# Minibinder design review: a basic, partly hydrophobic face of an acetyltransferase

The target surface considered here is a mostly helical face of an acetyltransferase, together with an adjoining loop. Lysines and arginines are plentiful on it, interspersed with aromatic and aliphatic side chains.

Target sequence: MDINELKECLHLEVIGKSRKFTWRKVIVRAMKHRRVRYLFWWRIAKYGHEKGGYWRKIAGKIERKILDSYDVKIPLVVDIGKGLDISYLTGVVIGHNVKIGENCSIKPGVTIGLRGHFDEMDIQIGNNVTIGCNASILGGKVYIGDNVTIGAHALVLHDIPENSIFINKIEYEIIPKKVIAEM

The starting design is a 66-residue minibinder with three helices and a long aspartate-rich stretch leading into the third.

Starting sequence: MDERLRRLARRFAREVLDLIEKGGSKKGFKEFIKLLDEDPDDDDDDDDDDDDYFKEFKKVLKKDLR

This is the structural model for those sequences.
């Protein structure tokens, strides 16, 4: 990742695409807003990790700090395209054998790709994917196409073609509580 | 500028400095400061107090380059 790719990520994820990029906007928003502050630090750490040398040491310290400060665990080796959105920064875990495309949205409680014994990428997720709260994307090799919506509490174990909605079918029952009649 | 806002800017800048200094990182500071100083002048959507936050943030960071 070069500096221009870093700027694109920070532009979309910290500032928002409707405003022009400046480092001033990035810094001020990261200071004021916890949600974008995590993405700011994670992107800076990933950039530093890939630069190597002295920057890699700083990246490691940033990674430890954000692991202590946020309930989000995303290894710096995970490739995630620009425009990432992580709502509420709660209970998100992503394994190291995961690749995620651009403009993806991850809701709370999402788990992606925790198996690590394969020579290949285990989980590849396309562009413009929304992953509903408490969904799990698990298994060996899973390919999720572009423009997919994964419903809340979904368990994804198989490929999902592009332009699809994956949901559970859930039966439910509503049982009225007993009404104590006057006697 | 609100005193609480100045304190927040200083705290955030010191968090950045703490992470970088523990990395043994005079070269890294110079590179990071260069990135911050390369901004074009563009304040078309800025909040008025955001400039004060940024100036204080840069002030704290630049003290450690000396």
């Amino acid at each position: 990742m070069d500096i221009n790719e870093l700027k694109e990520c920070l532009h979309l994820e910290v500032i928002g695409k409707s405003r022009k990029f400046t480092w001033r906007k990035v810094i001020v928003r990261a200071m004021k807003h916890r949600r974008v502050r995590y993405l700011f630090w994670w992107r800076i750490a990933k950039y530093g990790h890939e630069k190597g040398g002295y920057w890699r040491k700083i990246a490691g310290k940033i990674e430890r700090k954000i692991l202590d400060s946020y309930d989000v665990k995303i290894p710096l080796v995970v490739d995630i395209g620009k425009g990432l959105d992580i709502s509420y920064l709660t209970g998100v875990v992503i394994g190291h054998n995961v690749k995620i495309g651009e403009n993806c949205s991850i809701k709370p409680g999402v788990t992606i790709g925790l198996r690590g014994h394969f020579d290949e990428m285990d989980i590849q997720i396309g562009n413009n994917v929304t992953i509903g709260c408490n969904a799990s994307i698990l298994g060996g090799k899973v390919y999720i196409g572009d423009n997919v919506t994964i419903g809340a509490h979904a368990l994804v174990l198989h490929d999902i073609p592009e332009n699809s909605i994956f949901i559970n079918k859930i039966e439910y029952e509503i049982i009225p509580k007993k009404v104590i009649a006057e006697m | 500028m609100d005193e609480r806002l100045r304190r927040l800017a200083r705290r955030f800048a010191r968090e950045v400095l703490d992470l970088i200094e523990k990395g043994g990182s005079k070269k890294g500071f110079k590179e990071f400061i260069k990135l911050l100083d390369e901004d074009p002048d563009d304040d078309d959507d800025d909040d008025d107090d955001d400039d004060d936050y940024f100036k204080e943030f840069k002030k704290v960071l630049k003290k450690d380059l000396r």

All structures and binding outcomes here are computed predictions, and none comes from an experiment. Each trial mutates the parent, meaning the best design so far, and is compared with it. Mutations always refer to the binder. The first parent is the starting design, which has no reliable placement on the target.

## Trial 1: K22E/D39N/F54Q

The K22E/D39N/F54Q variant is predicted to bind the target less tightly than the parent. It reverses one loop charge, neutralizes another and replaces a helix 3 aromatic ring with a polar amide. Neither design docks convincingly, so contacts cannot say which mutation hurts.

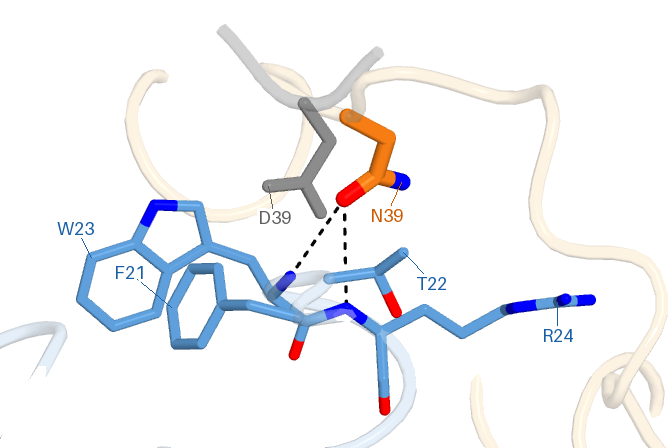
D39N near target F21, T22, W23 and R24, with the old side chain in gray, the new one in orange and target residues in blue. In every panel, a dashed line is a polar contact in that particular model; the discussion ignores those that don't recur across predictions.

## Trial 2: V16M/F32M/F54Q

The V16M/F32M/F54Q mutant is expected to bind less avidly than the parent. Methionines enter helices 1 and 2, and glutamine enters helix 3. The pose stays uncertain. Removing two phenylalanines may cost hydrophobic packing, but the mutations cannot be judged separately.

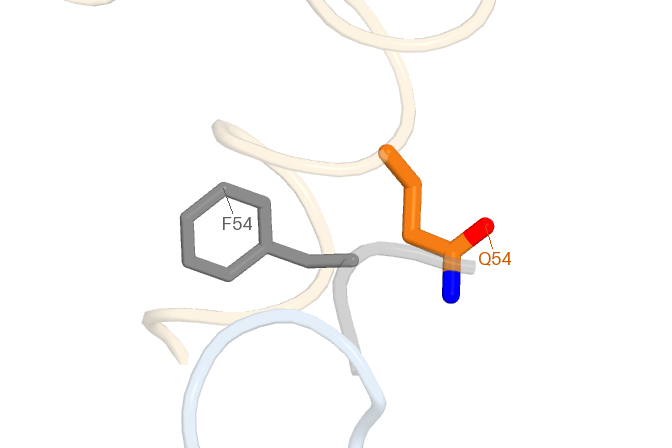
F54Q, with the parent overlaid on the variant's pose and no target residue near enough to draw.

## Trial 3: E15R/F54Y/F57T

Bottom line on E15R/F54Y/F57T: poorer predicted binding than the parent. Helix 1 swaps an acid for a base, while in helix 3 one ring gains a hydroxyl and another gives way to a small polar side chain. No dependable contacts explain the loss.

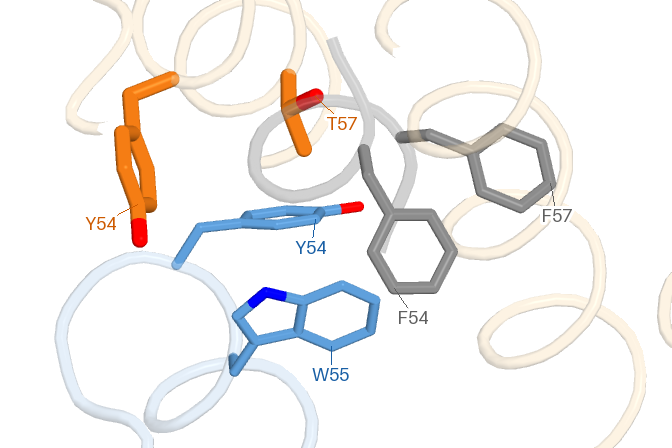
Binder F54Y and F57T with target Y54 and W55, the parent overlaid on the variant's pose.

## Trial 4: F57M

In the prediction, the F57M variant looks like a worse binder than the parent. Methionine keeps this helix 3 position hydrophobic but is flexible and lacks a ring. The shape of phenylalanine may therefore matter, although neither design is placed well enough to show how.

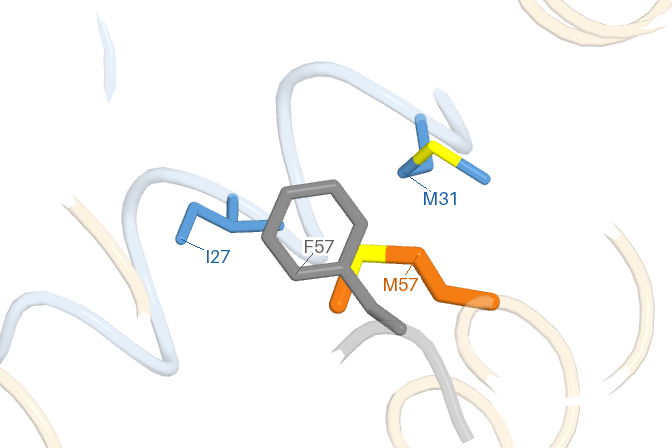
F57M beside target I27 and M31.

## Trial 5: L35M

The L35M variant's predicted affinity for the target is roughly maintained. The parent's L35, in helix 2, has no assignable partner, whereas M35 rests against target W23. Methionine's pliable, sulfur-containing chain suits an indole ring, but the contact brings no clear advantage here and the parent is retained.

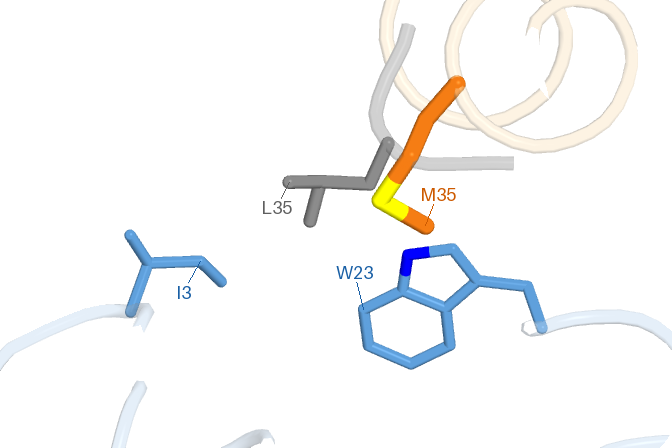
L35M with target I3 and W23.

## Trial 6: L35P/F54I/F57A

The L35P/F54I/F57A variant is predicted to bind less tightly than the parent. Proline may disrupt helix 2, and helix 3 loses both of its phenylalanines. Either could account for the result, and there is no trustworthy pose to decide between them.

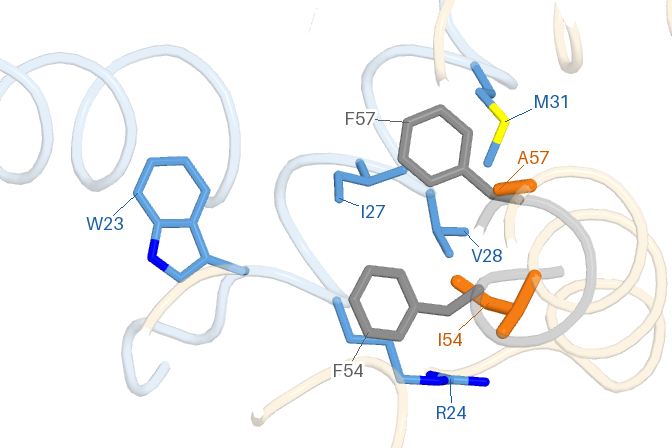
F54I and F57A with target W23, R24, I27, V28 and M31.

## Trial 7: D44Y

The D44Y mutant is expected to bind much as the parent does. The parent's contacts at this loop position are unknown, and the tyrosine finds no lasting partner on the target. The acidic stretch seems able to spare this charge, but the mutation is not kept.

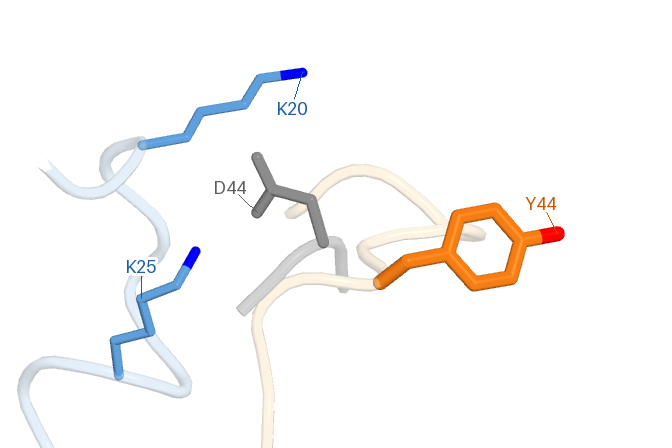
D44Y with target K20 and K25.

## Trial 8: D42W/D44Y/F54Q

Bottom line on D42W/D44Y/F54Q: weaker computed binding than the parent. Two loop acids become aromatic, helix 3 loses a ring, and the placement remains unresolved. Since D44Y alone is about neutral, suspicion falls on D42W, F54Q or the combination.

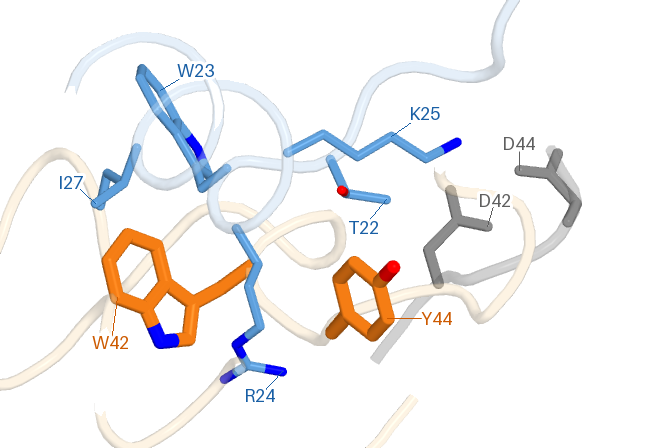
D42W and D44Y with target T22, W23, R24, K25 and I27, the parent overlaid on the variant's pose.

## Trial 9: F12M

As modelled, the F12M variant looks like a worse binder than the parent. Neither design offers reliable contacts to compare. As at binder position 57, methionine fails to stand in for phenylalanine, suggesting that this helix 1 site needs more than hydrophobicity alone.

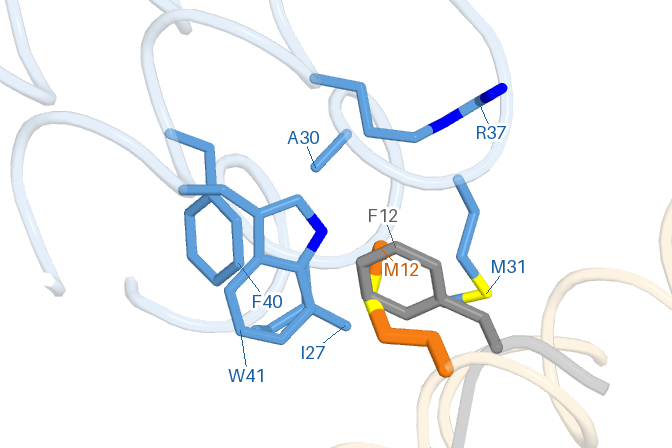
F12M with target I27, A30, M31, R37, F40 and W41.

## Trial 10: E31D

The E31D variant's computed affinity stays about level with the parent's. The mutation shortens a helix 2 side chain while preserving its charge. The glutamate's partners are undetermined and the aspartate makes no consistent contact with the target, which fits a neutral result. The parent is unchanged.

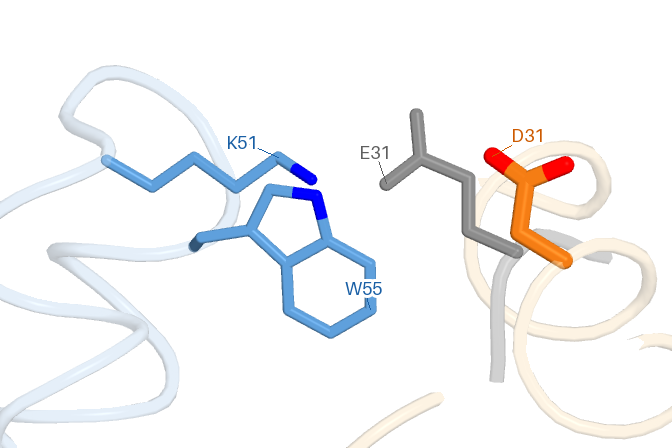
E31D with target K51 and W55.

## Trial 11: F57Y

The F57Y variant is predicted to bind less tightly than the parent. It adds only a hydroxyl to the helix 3 ring, and the uncertain pose leaves the cause open. Taken with F57M, it suggests a preference for a side chain that is both aromatic and nonpolar.

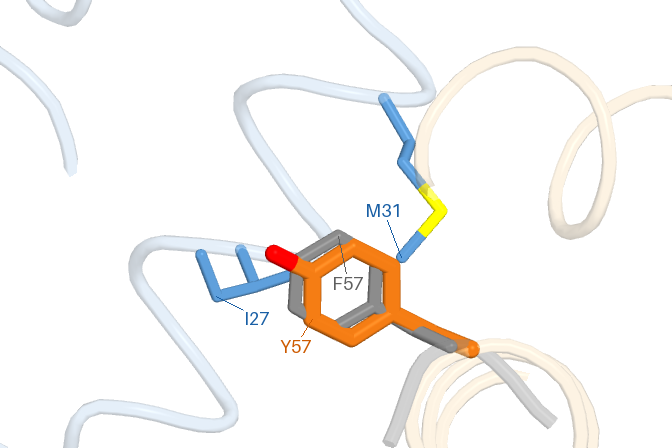
F57Y beside target I27 and M31.

## Trial 12: L19E/L35W/F57A

The L19E/L35W/F57A mutant is expected to bind less avidly than the parent. It puts a charge in place of a helix 1 leucine, adds bulk to helix 2 and strips a ring from helix 3. The loss agrees with other replacements of binder F57, but no mutation is isolated and no settled pose emerges.

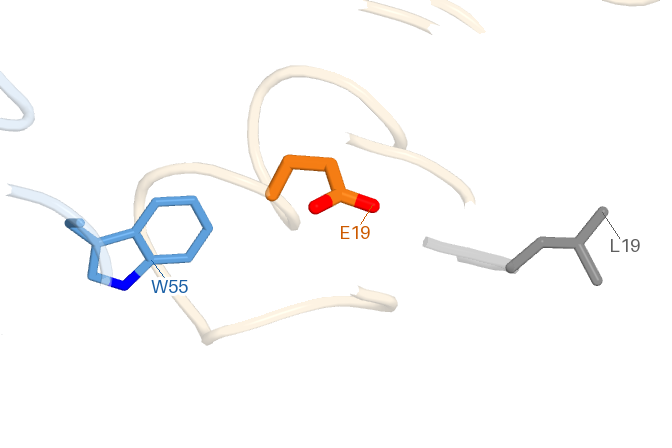
L19E with target W55, the parent overlaid on the variant's pose.

## Trial 13: G23K/L35M/D51K

Bottom line on G23K/L35M/D51K: improved predicted binding, and the variant becomes the parent. Where the starting design has no assignable contacts, binder M35 now lies against target W23. Binder K51, in helix 3, only grazes target R24, and binder K23, in a loop, has no regular partner.

L35M alone makes the same contact and is about neutral, so the gain presumably needs one or both lysines, perhaps together with the methionine. Their contacts do not explain why they would help against so basic a surface.

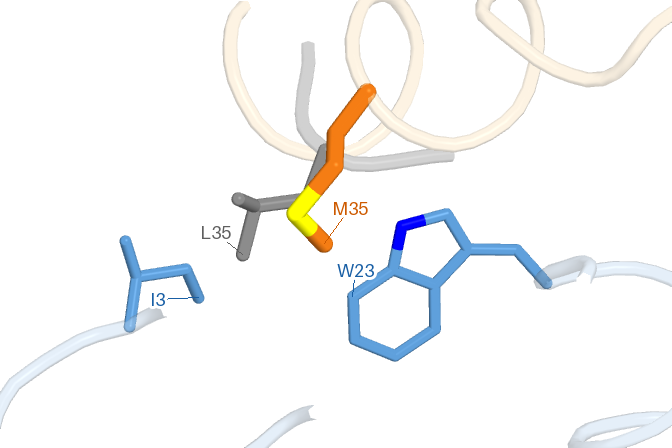
L35M in the G23K/L35M/D51K variant, with target I3 and W23.

## Trial 14: D50N

In the prediction, the D50N variant looks like a better binder than the parent and is carried forward. Binder D50, in helix 3, sits against target V28. Asparagine preserves that contact and adds a hydrogen bond to target K32. A neutral amide is probably easier than a carboxylate to accommodate beside valine, and it can still accept a hydrogen bond from lysine.

Elsewhere, binder D44 gains contact with target R19 and a hydrogen bond to the backbone of target K20. The design improves even though binder P40 leaves target T22 and binder K51 comes close to the like charge of target R24.

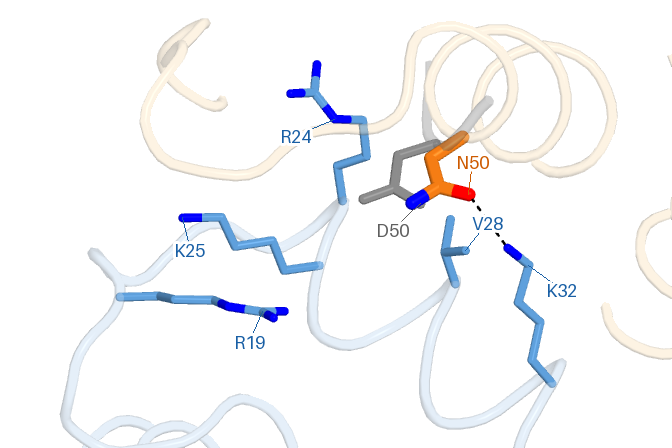
D50N with target R19, R24, K25, V28 and K32.

## Trial 15: G28P

The G28P variant's predicted affinity rises far above the parent's, and the mutation is kept. Binder G28, in helix 2, only brushes target W55, whereas proline packs against both Y54 and W55 of the target. Its ring offers these aromatics a surface that glycine lacks, and its restricted backbone may also steady the beginning of the helix.

Binder L19 and F29 also come into contact with target I58, and the backbone of binder S25 hydrogen-bonds to target Y54. This closer fit appears to outweigh a lost salt bridge between binder E21 and target K57.

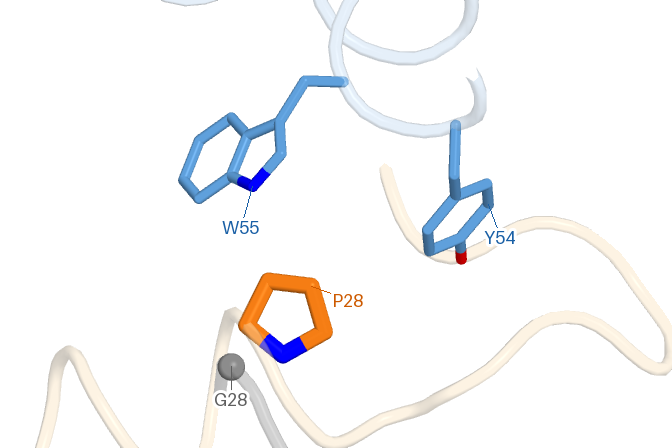
G28P with target Y54 and W55.

## The G23K/G28P/L35M/D50N/D51K design

The best design overall carries G23K/G28P/L35M/D50N/D51K. It is predicted to bind far better than the starting design, and its interface is modelled with confidence.

Final sequence: MDERLRRLARRFAREVLDLIEKKGSKKPFKEFIKMLDEDPDDDDDDDDDNKDYFKEFKKVLKKDLR

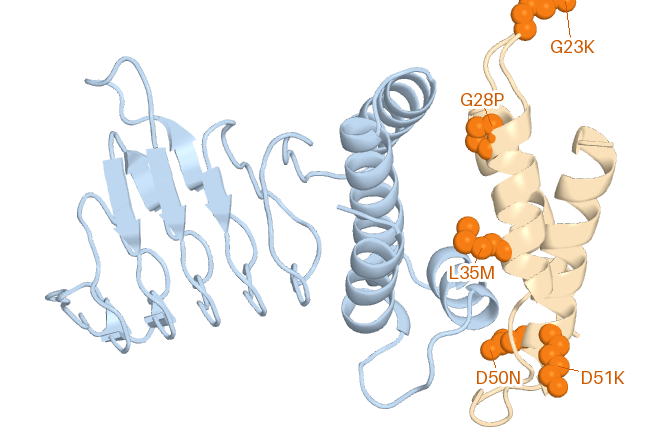
The whole final complex, with the target in pale blue, the binder in pale orange and side chains that differ from the start as orange spheres.

## What this target wants from a binder

The predictions favor hydrophobic side chains over the target's nonpolar patches. Binder F12 fits among target I27, A30, M31, R37, F40 and W41. Binder F32, M35, L36 and F54 gather around target W23, and binder F54 and F57 cover target I27. Binder L19 and F29 meet target I58. The best-supported mutations are proline at binder position 28, against target Y54 and W55, and a neutral amide at binder position 50, beside target V28 and K32.

Acidic side chains suit the surrounding basic residues in the modelled complex. Binder D42 and D44 form salt bridges with target K25, while binder D45, D46, D47 and E21 pair with target R24, R19, K32 and K61, respectively. Binder D39 hydrogen-bonds to the target backbone at W23 and R24. The individual value of these pairings is largely untested.

The predictions argue against replacing binder F12 with methionine, or F57 with methionine or tyrosine. Every variant that alters binder F54 also fares worse, though always alongside other mutations. Those losses all come from designs with uncertain poses, but they agree with the final interface in favoring phenylalanine at these positions.